Designing an antibody Fv against Gar1

A face built from β-strands and loops poses a mixed chemical problem. At this site on Gar1, the H/ACA RNA-protein complex protein from Nitrososphaerota, nonpolar side chains lay among arginines, lysines and glutamates. A binder had to cover the greasy parts while finding partners for any charges or backbone groups that it took away from water.

Target sequence: MEEVGTVLRRARSGMVIVKLKREPKEGQVLCDSKGRPVGKVVEVFGPVRSPYASLMPKTDRVEGLLGEKVFTRD

Starting Fv, heavy (VH) and light (VL) chains: VH: EVQLVESGGGLVKPGGSLRLSCAASGFTVGDFHMNWVRQAPGKGLEWVGRILDKAFDPPTDYAAPVKGRFTISRDDSKNTLYLQMNSLKSEDTAVYYCTTSLVAIGKGSLGSYWGQGTLVTVSS VL: QSVLTQPPSVSGAPGQRVTISCTGSSSNILGRNSVYWYQQLPGTAPKLIIYGNDDRPSGVPDRFSASKSGPSASLAITGLQAEDEADYYCQSRLRRGGTLMVFGTGTKVTVL

Structure prediction before any mutation:
């Protein structure tokens, strides 16, 4: 698993917002440190030097993930 | 119910200015990434620009043909998105739509909301 | 010059299947970014019918489906009905300095 970024917040749009350290592909599923799905990448946005992702959540426990790292599964 | 209503279109001479409004109801406009999309008569859709939600203090992004001439802004107290258009050209003639980015619409589904558009005609 | 190219028109009889292609001018544009599809009925605003390459918003009939492979995406309409007569646009994103949205050239679907 490779680290992608950190869960920043739940947007009012219903999406999970991730502050990215590297850009995933849209449609990629991101996971927590235990490999459990967090969400599917809907959009990568923001400046290229300060990117974010919006995730369609795949978990009911988004609040428990705030500040946690997210990863790709290889 | 979510609704977007554009206004402020009309006839304007080349080189002129016009400000379009997009009034939102059923949601708070600052909570979403918002876009302007235009469609010249009989032509396809063309993206104009985008403003991120208020949590990101926007970098706005613009299509090349309008960059430097058009400015997107938001007034949270009026729940309204704006498009300021300066140095208008005949090729700016189009119906202008405001729309949301992809948002949750219930039942685990995503969607986007669109207004019905306002016509801008740039002609002598 | 358009980044996403669609056929200008396709047609079919009621009950038939039609497909609409959407081809990126570069293999990278559709390789990293999801494709969206919009339906625009005459005189109305566009409506999102496919997001994330192949997902339907709630309320969109399952006779609409889509896929993406390499530099190309496809929208399929099965069981074609008179109300499907509309213009259809693909849309994707391009990350270049920021995020740009790009629409396809559009396809008119005619129901015979």
């Amino acid at each position: 698993m490779e680290e992608v970024g950190t869960v920043l917040r739940r947007a009012r749009s219903g999406m999970v917002i991730v502050k990215l350290k590297r850009e995933p592909k849209e449609g990629q599923v991101l996971c927590d440190s235990k490999g459990r799905p967090v969400g599917k990448v809907v959009e990568v946005f923001g400046p290229v030097r300060s990117p974010y992702a919006s995730l369609m959540p795949k978990t009911d426990r988004v609040e428990g993930l705030l500040g946690e790292k997210v990863f790709t599964r290889d | 119910e979510v609704q977007l209503v554009e206004s402020g279109g009309g006839l304007v001479k080349p080189g002129g200015s016009l400000r379009l409004s997009c009034a939102a109801s059923g949601f708070t406009v600052g909570d979403f990434h918002m876009n302007w999309v235009r469609q010249a008569p009989g032509k396809g859709l063309e993206w104009v620009g985008r403003i991120l939600d208020k949590a990101f203090d926007p970098p706005t992004d613009y299509a090349a043909p309008v960059k430097g001439r058009f400015t997107i802004s938001r007034d949270d107290s009026k729940n309204t998105l704006y498009l300021q258009m300066n140095s208008l050209k005949s090729e700016d003639t189009a119906v202008y739509y405001c729309t949301t980015s992809l948002v949750a619409i219930g039942k685990g589904s995503l969607g986007s909301y669109w207004g019905q558009g306002t016509l801008v005609t740039v002609s002598s | 010059q358009s980044v996403l190219t669609q056929p200008p028109s396709v047609s079919g009889a009621p009950g038939q299947r039609v497909t609409i292609s959407c081809t990126g001018s570069s293999s990278n544009i559709l390789g990293r970014n999801s494709v969206y599809w919009y339906q625009q009925l005459p005189g109305t605003a566009p409506k999102l019918i496919i997001y994330g390459n192949d997902d339907r918003p709630s309320g969109v009939p399952d006779r609409f489906s889509a896929s993406k492979s390499g530099p190309s995406a496809s929208l399929a309409i099965t069981g074609l009905q008179a109300e499907d007569e509309a213009d259809y646009y693909c849309q994707s994103r391009l990350r270049r300095g920021g995020t740009l949205m790009v629409f396809g050239t559009g396809t008119k679907v005619t129901v015979l």

All structures and outcomes here were computed, and none was measured. Residues are numbered sequentially along each chain, without an antibody numbering scheme. Binder residues are labelled heavy or light.

1. Heavy S101T/L110D changed two residues of CDR-H3. Heavy Ser101 had grazed target Glu43, and heavy Leu110 had packed against target Met15, Val42 and Met56. The predicted outcome was no real change in binding, and the starting design was kept. Heavy Thr101 still grazed Glu43, while heavy Asp110 only brushed target Met56. Heavy Leu102, heavy Ala104 and light Tyr51 now packed on that methionine, though light Arg95 and Thr99 lost some contacts. A carboxylate is a poor partner for a nonpolar patch, but the neighbours may have compensated.

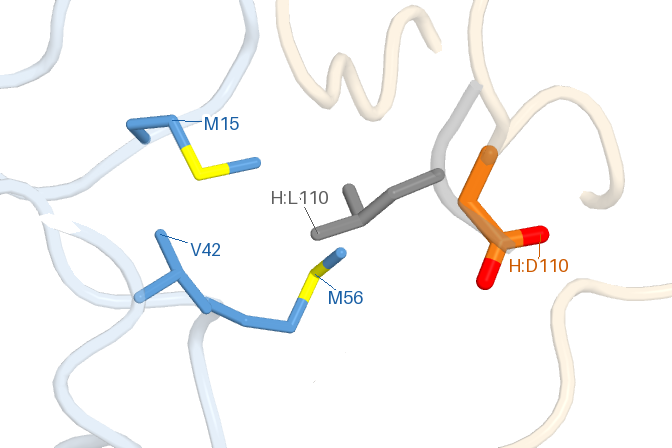
Heavy L110D near target Met15, Val42 and Met56, with the old side chain gray, the new one orange and target residues blue, as in all the close-ups. Dashes in these pictures mark polar contacts in a single prediction; the text follows the consensus of the predictions, so the two can differ.

2. Heavy S101V alone replaced the serine at the edge of target Glu43 with a branched, nonpolar residue. Introducing it left the predicted affinity about level, and it was not retained. Heavy Val101 made no lasting contact, and heavy Ala104 lost its backbone hydrogen bond to target Ser13. With serine, threonine and valine faring alike, this side chain probably contributed little.

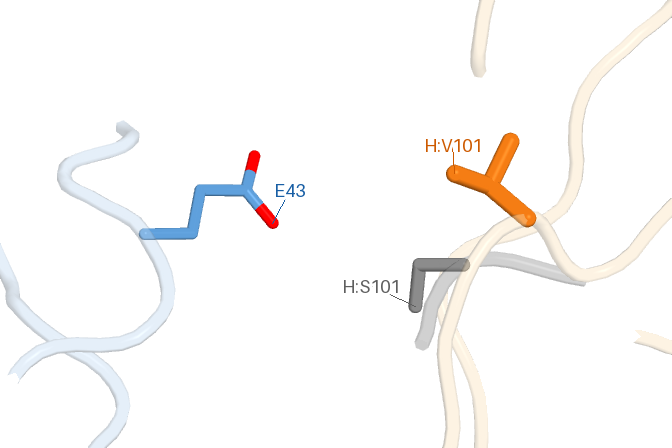
Heavy S101V beside target Glu43.

3. Heavy F56N/S101P and light R32Y altered three loops. Heavy Phe56, in CDR-H2, had rested on target Ile17, Phe45 and Tyr52, and heavy Ser101 had grazed target Glu43. Light Arg32, in CDR-L1, had hydrogen-bonded to the backbone of target Glu23 and Glu26. The consequence for complex formation was a large predicted loss, and the variant was dropped. It could not be placed reliably on the target, so its contacts are unknown. Losing an aromatic ring, constraining CDR-H3 with proline or removing the arginine could each have been responsible.

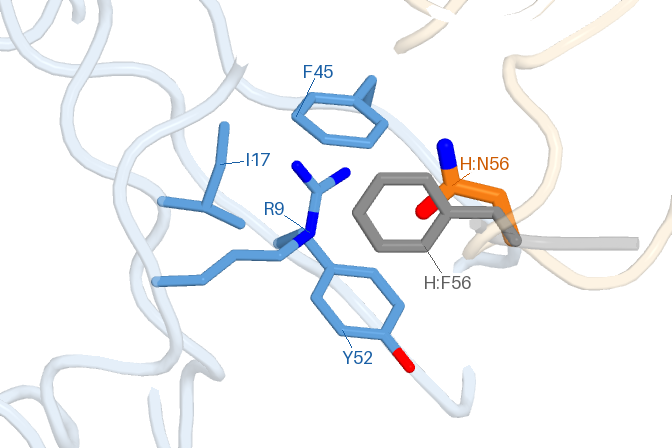
Heavy F56N, laid onto the earlier design's pose, with target Arg9, Ile17, Phe45 and Tyr52.

4. Heavy P59S and light Y36F changed a CDR-H2 proline with no regular target contact and a CDR-L1 tyrosine that had hydrogen-bonded to the backbone of target Val42. The modelled interface was about as good as that of the best design so far, which stayed in place. Neither new residue held a contact. Phenylalanine lacks the tyrosine hydroxyl, so that bond seemed dispensable here, perhaps because it only replaced a bond to water.

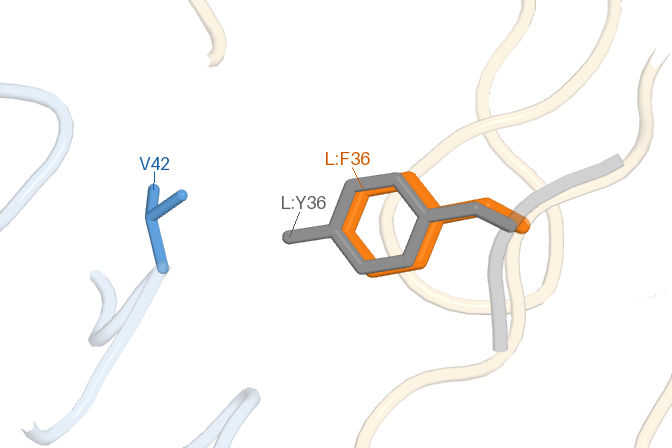
Light Y36F beside target Val42.

5. Heavy V103T/A104N made part of CDR-H3 more polar. Heavy Val103 had packed on target Ser13, and heavy Ala104 had formed a backbone-to-backbone hydrogen bond with it. The computed outcome was essentially unchanged binding, and the pair was set aside. Both new residues only skimmed target Ser13 and Met15, with heavy Asn104 also brushing target Met56. The original contacts apparently mattered little, and the added polar groups found no firm partners.

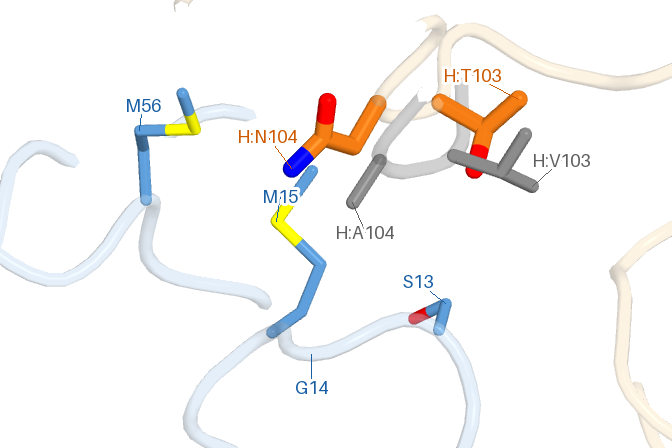
Heavy V103T/A104N near target Ser13, Gly14, Met15 and Met56.

6. Heavy F32L exchanged the CDR-H1 ring that had packed on target Ser13 for a smaller aliphatic side chain. Introducing it raised the predicted affinity, and this became the best design so far. Heavy Leu32 packed on the same serine, so no new partner explained the gain. Leucine may simply have fitted better against this target loop than a broad, rigid ring.

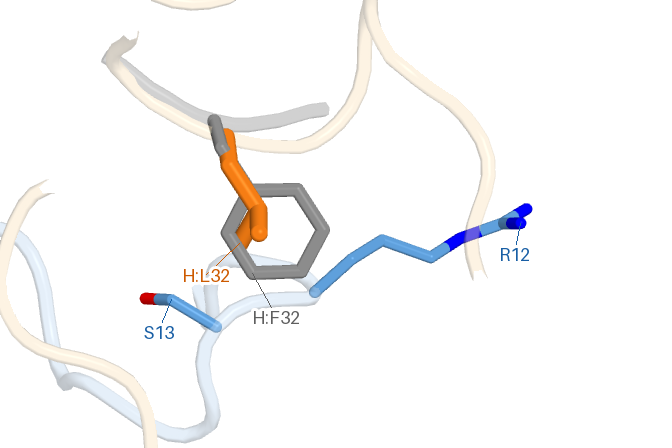
Heavy F32L beside target Arg12 and Ser13.

7. Heavy F56Y and light R32N/R95K came next. Heavy Phe56 had packed on target Phe45 and Tyr52. Light Arg32 had bonded to the backbone of target Glu23 and Glu26 and lain against Lys25. Light Arg95, in CDR-L3, had formed a salt bridge with target Glu23, packed on Val44 and Phe45, and bonded to the Gly46 backbone. Complex formation was predicted to suffer greatly, and the substitutions were discarded. Heavy Tyr56 kept its packing and added a hydrogen bond to target Arg9. Light Asn32, however, kept only the backbone bond to Glu26, and light Lys95 held no contact. The arginines were therefore the likelier source of the loss, although neither was tested alone. Lysine preserves the charge but lacks the flat guanidinium group that can donate several hydrogen bonds at once.

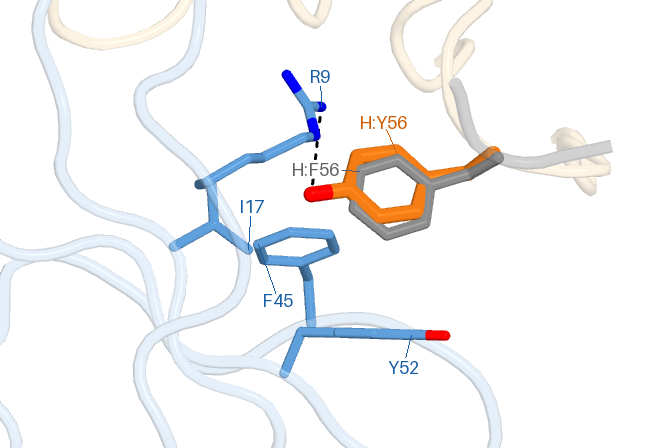
Heavy F56Y with target Arg9, Ile17, Phe45 and Tyr52.

8. Heavy D31N/L102P and light R32M replaced an aspartate salt-bridged to target Arg12, a leucine packed on target Val42, and the arginine that lay along target Glu23, Lys25 and Glu26. The modelled interface was far worse than that of the best design so far, and nothing was carried forward. Heavy Asn31 and Pro102 still packed on their partners, but the salt bridge was gone. Light Met32 kept the Lys25 and Glu26 contacts without bonding to the Glu23 backbone. The two lost polar interactions may have contributed, as may a proline in CDR-H3.

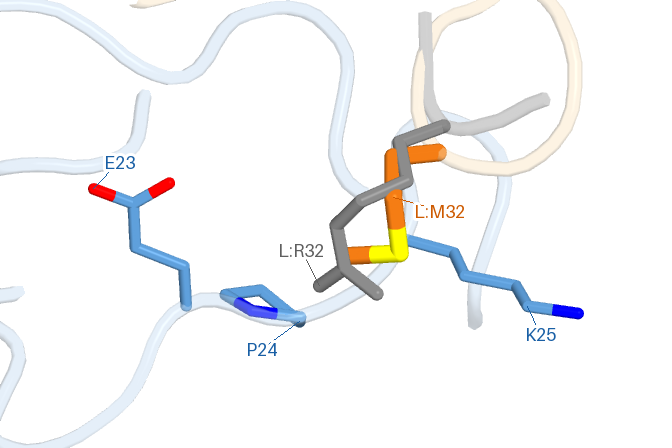
Light R32M near target Glu23, Pro24 and Lys25.

9. Heavy D31W/L102Y and light G97R enlarged three side chains. Heavy Asp31 had paired with target Arg12, heavy Leu102 had packed on target Val42, and light Gly97 had just reached target Val48. The predicted outcome was a loss of binding, so the variant was not kept. The new rings packed on Arg12 and Val42 respectively, but the salt bridge disappeared and light Arg97 found no steady partner. Bulk apparently did not replace charge pairing, though the three effects could not be separated. The loss was smaller than in trial 8, which had changed the same heavy positions and also removed light Arg32.

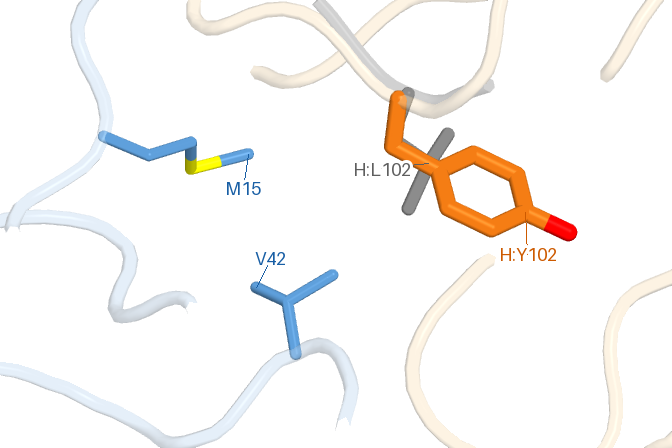
Heavy L102Y beside target Met15 and Val42.

10. Heavy D53E/A55S and light T99M changed CDR-H2 and CDR-L3. Heavy Asp53 had formed a salt bridge with target Arg9, which heavy Ala55 grazed, and light Thr99 had brushed target Val44 and Phe45. Introducing the three raised the predicted affinity, and all were carried forward. Heavy Glu53 kept the salt bridge, heavy Ser55 stayed at its fringe, and light Met99 packed on Val44. Light Arg95 shifted its packing from Val44 and Phe45 to target Val48, whose backbone now bonded to light Gly97. The longer acid may have met Arg9 more comfortably, but this trial alone could not assign the credit.

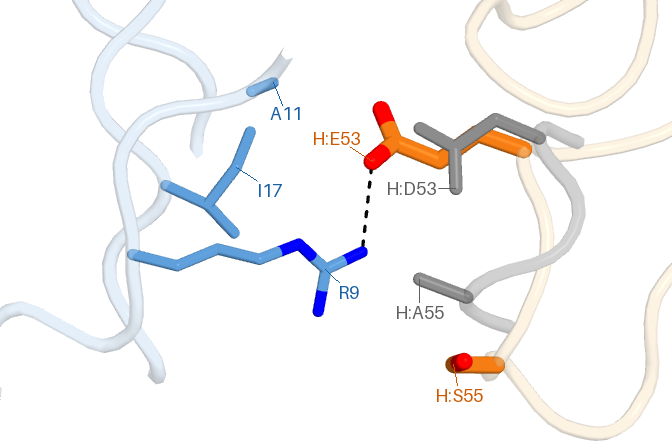
Heavy D53E/A55S with target Arg9, Ala11 and Ile17.

11. Light M99T restored threonine where methionine had packed on target Val44. It made no real difference to predicted complex formation, and methionine stayed. Light Thr99 hydrogen-bonded to the Val44 backbone, and light Arg95 returned to Val44 and Phase45's side of the site, packing on both residues. The two arrangements seemed interchangeable, which pointed to the heavy pair as the source of the gain in trial 10.

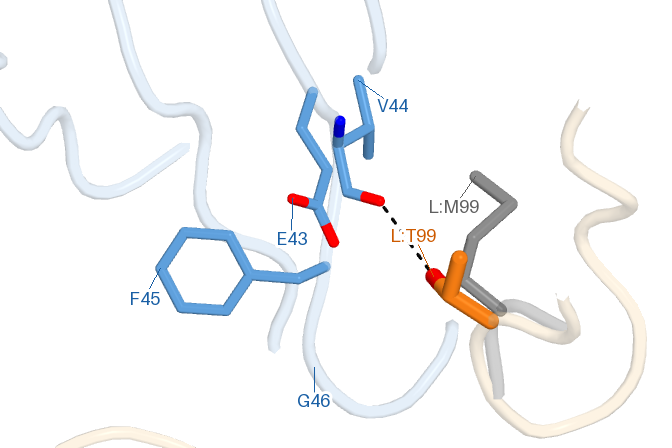
Light M99T near target Glu43, Val44, Phe45 and Gly46.

12. Heavy H33F/G108K replaced a CDR-H1 histidine that had packed on target Phe45 and a CDR-H3 glycine that had grazed target Met56. The modelled interface was better than that of the best design so far, and both substitutions were adopted. Heavy Phe33 packed on Phe45, while heavy Lys108 made no lasting contact. Heavy Ser55 gained a hydrogen bond to target Arg9 and light Arg32 one to the target Pro24 backbone, although heavy Leu110 left target Val42. A nonpolar ring plausibly suited Phe45 better than imidazole, but an indirect effect of the lysine remained possible.

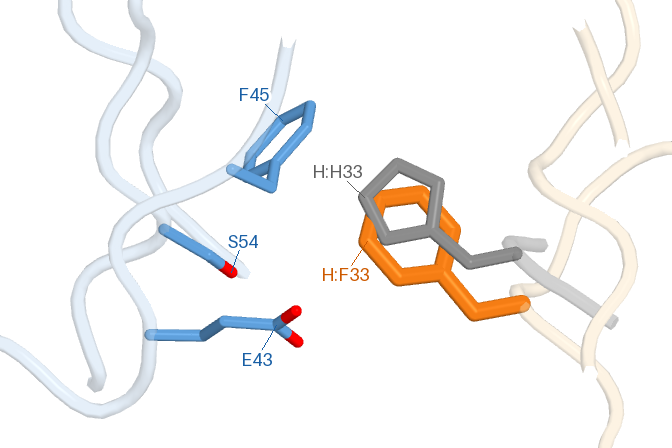
Heavy H33F with target Glu43, Phe45 and Ser54.

13. Light L94Y changed a CDR-L3 residue that had no regular contact with the target. The predicted outcome was weaker binding, and leucine was retained. Light Tyr94 did not engage the target either, so the contacts offered no explanation. The ring may have disturbed the loop carrying light Arg93 and Arg95.

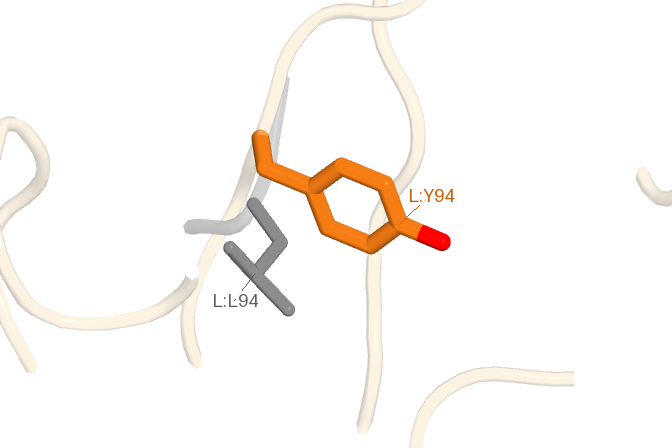
Light L94Y, with no target residue close enough to be drawn.

14. Heavy L32G/F33L shrank neighbouring CDR-H1 residues that had packed on target Ser13 and Phe45, respectively. Introducing them sharply lowered the predicted affinity, and they were rejected. No dependable model of the complex emerged. Glycine may have loosened the loop, or leucine may have covered Phe45 less well than a ring, and the trial could not distinguish these.

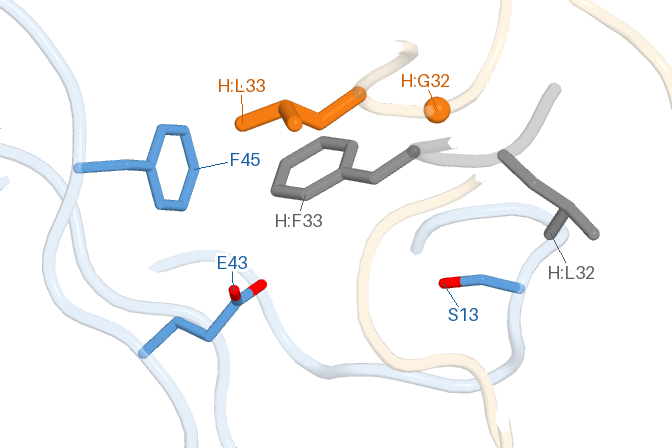
Heavy L32G/F33L with target Ser13, Glu43 and Phe45.

15. Heavy L32F put the original ring back in place of the leucine on target Ser13. The consequence for complex formation was a predicted loss, and leucine stayed. Heavy Phe32 still packed on Ser13. This mirrored trial 6 in a different background, supporting the inference that shape mattered here even when the partner stayed the same.

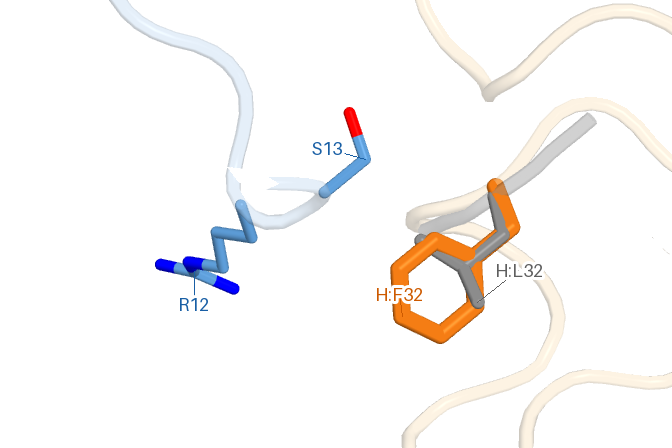
Heavy L32F beside target Arg12 and Ser13.

The best design overall came from trial 12 and carried heavy F32L/H33F/D53E/A55S/G108K and light T99M. Its interface was modelled with confidence, and it was predicted to bind far better than the starting Fv.

Final Fv: VH: EVQLVESGGGLVKPGGSLRLSCAASGFTVGDLFMNWVRQAPGKGLEWVGRILEKSFDPPTDYAAPVKGRFTISRDDSKNTLYLQMNSLKSEDTAVYYCTTSLVAIGKKSLGSYWGQGTLVTVSS VL: QSVLTQPPSVSGAPGQRVTISCTGSSSNILGRNSVYWYQQLPGTAPKLIIYGNDDRPSGVPDRFSASKSGPSASLAITGLQAEDEADYYCQSRLRRGGMLMVFGTGTKVTVL

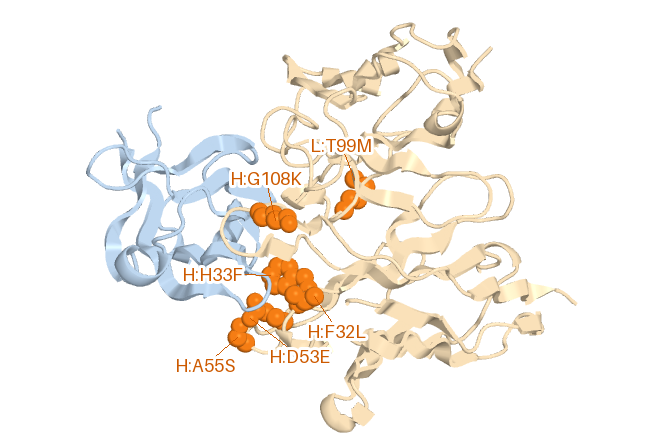
The whole final complex, with the target pale blue, the binder pale orange and the side chains that differ from the start shown as orange spheres.

The predictions favored nonpolar packing surrounded by matched charges. The best-supported choice was leucine over phenylalanine at heavy 32, against target Ser13. Aromatic rings at heavy 33 and 56 covered target Phe45, while heavy Leu102 covered target Met15, Val42 and Met56. Acids at heavy 31 and 53 met target Arg12 and Arg9, with heavy Ser55 also bonding to Arg9. Light Asp54 and Asp55 paired with target Lys40, and heavy Arg50 and light Arg93 with target Glu43, though these four were never varied. Arginines at light 32 and 95 appeared valuable for reaching the target's Glu23 loop and exposed backbone, on evidence from combined substitutions. Heavy 101, 103 and 104 and light 36 and 99 tolerated modest changes. The predictions argued against tyrosine at light 94 and, less cleanly, against replacing those two light arginines, removing the charge at heavy 31, putting proline at heavy 101 or 102, or shrinking heavy 32 and 33 together.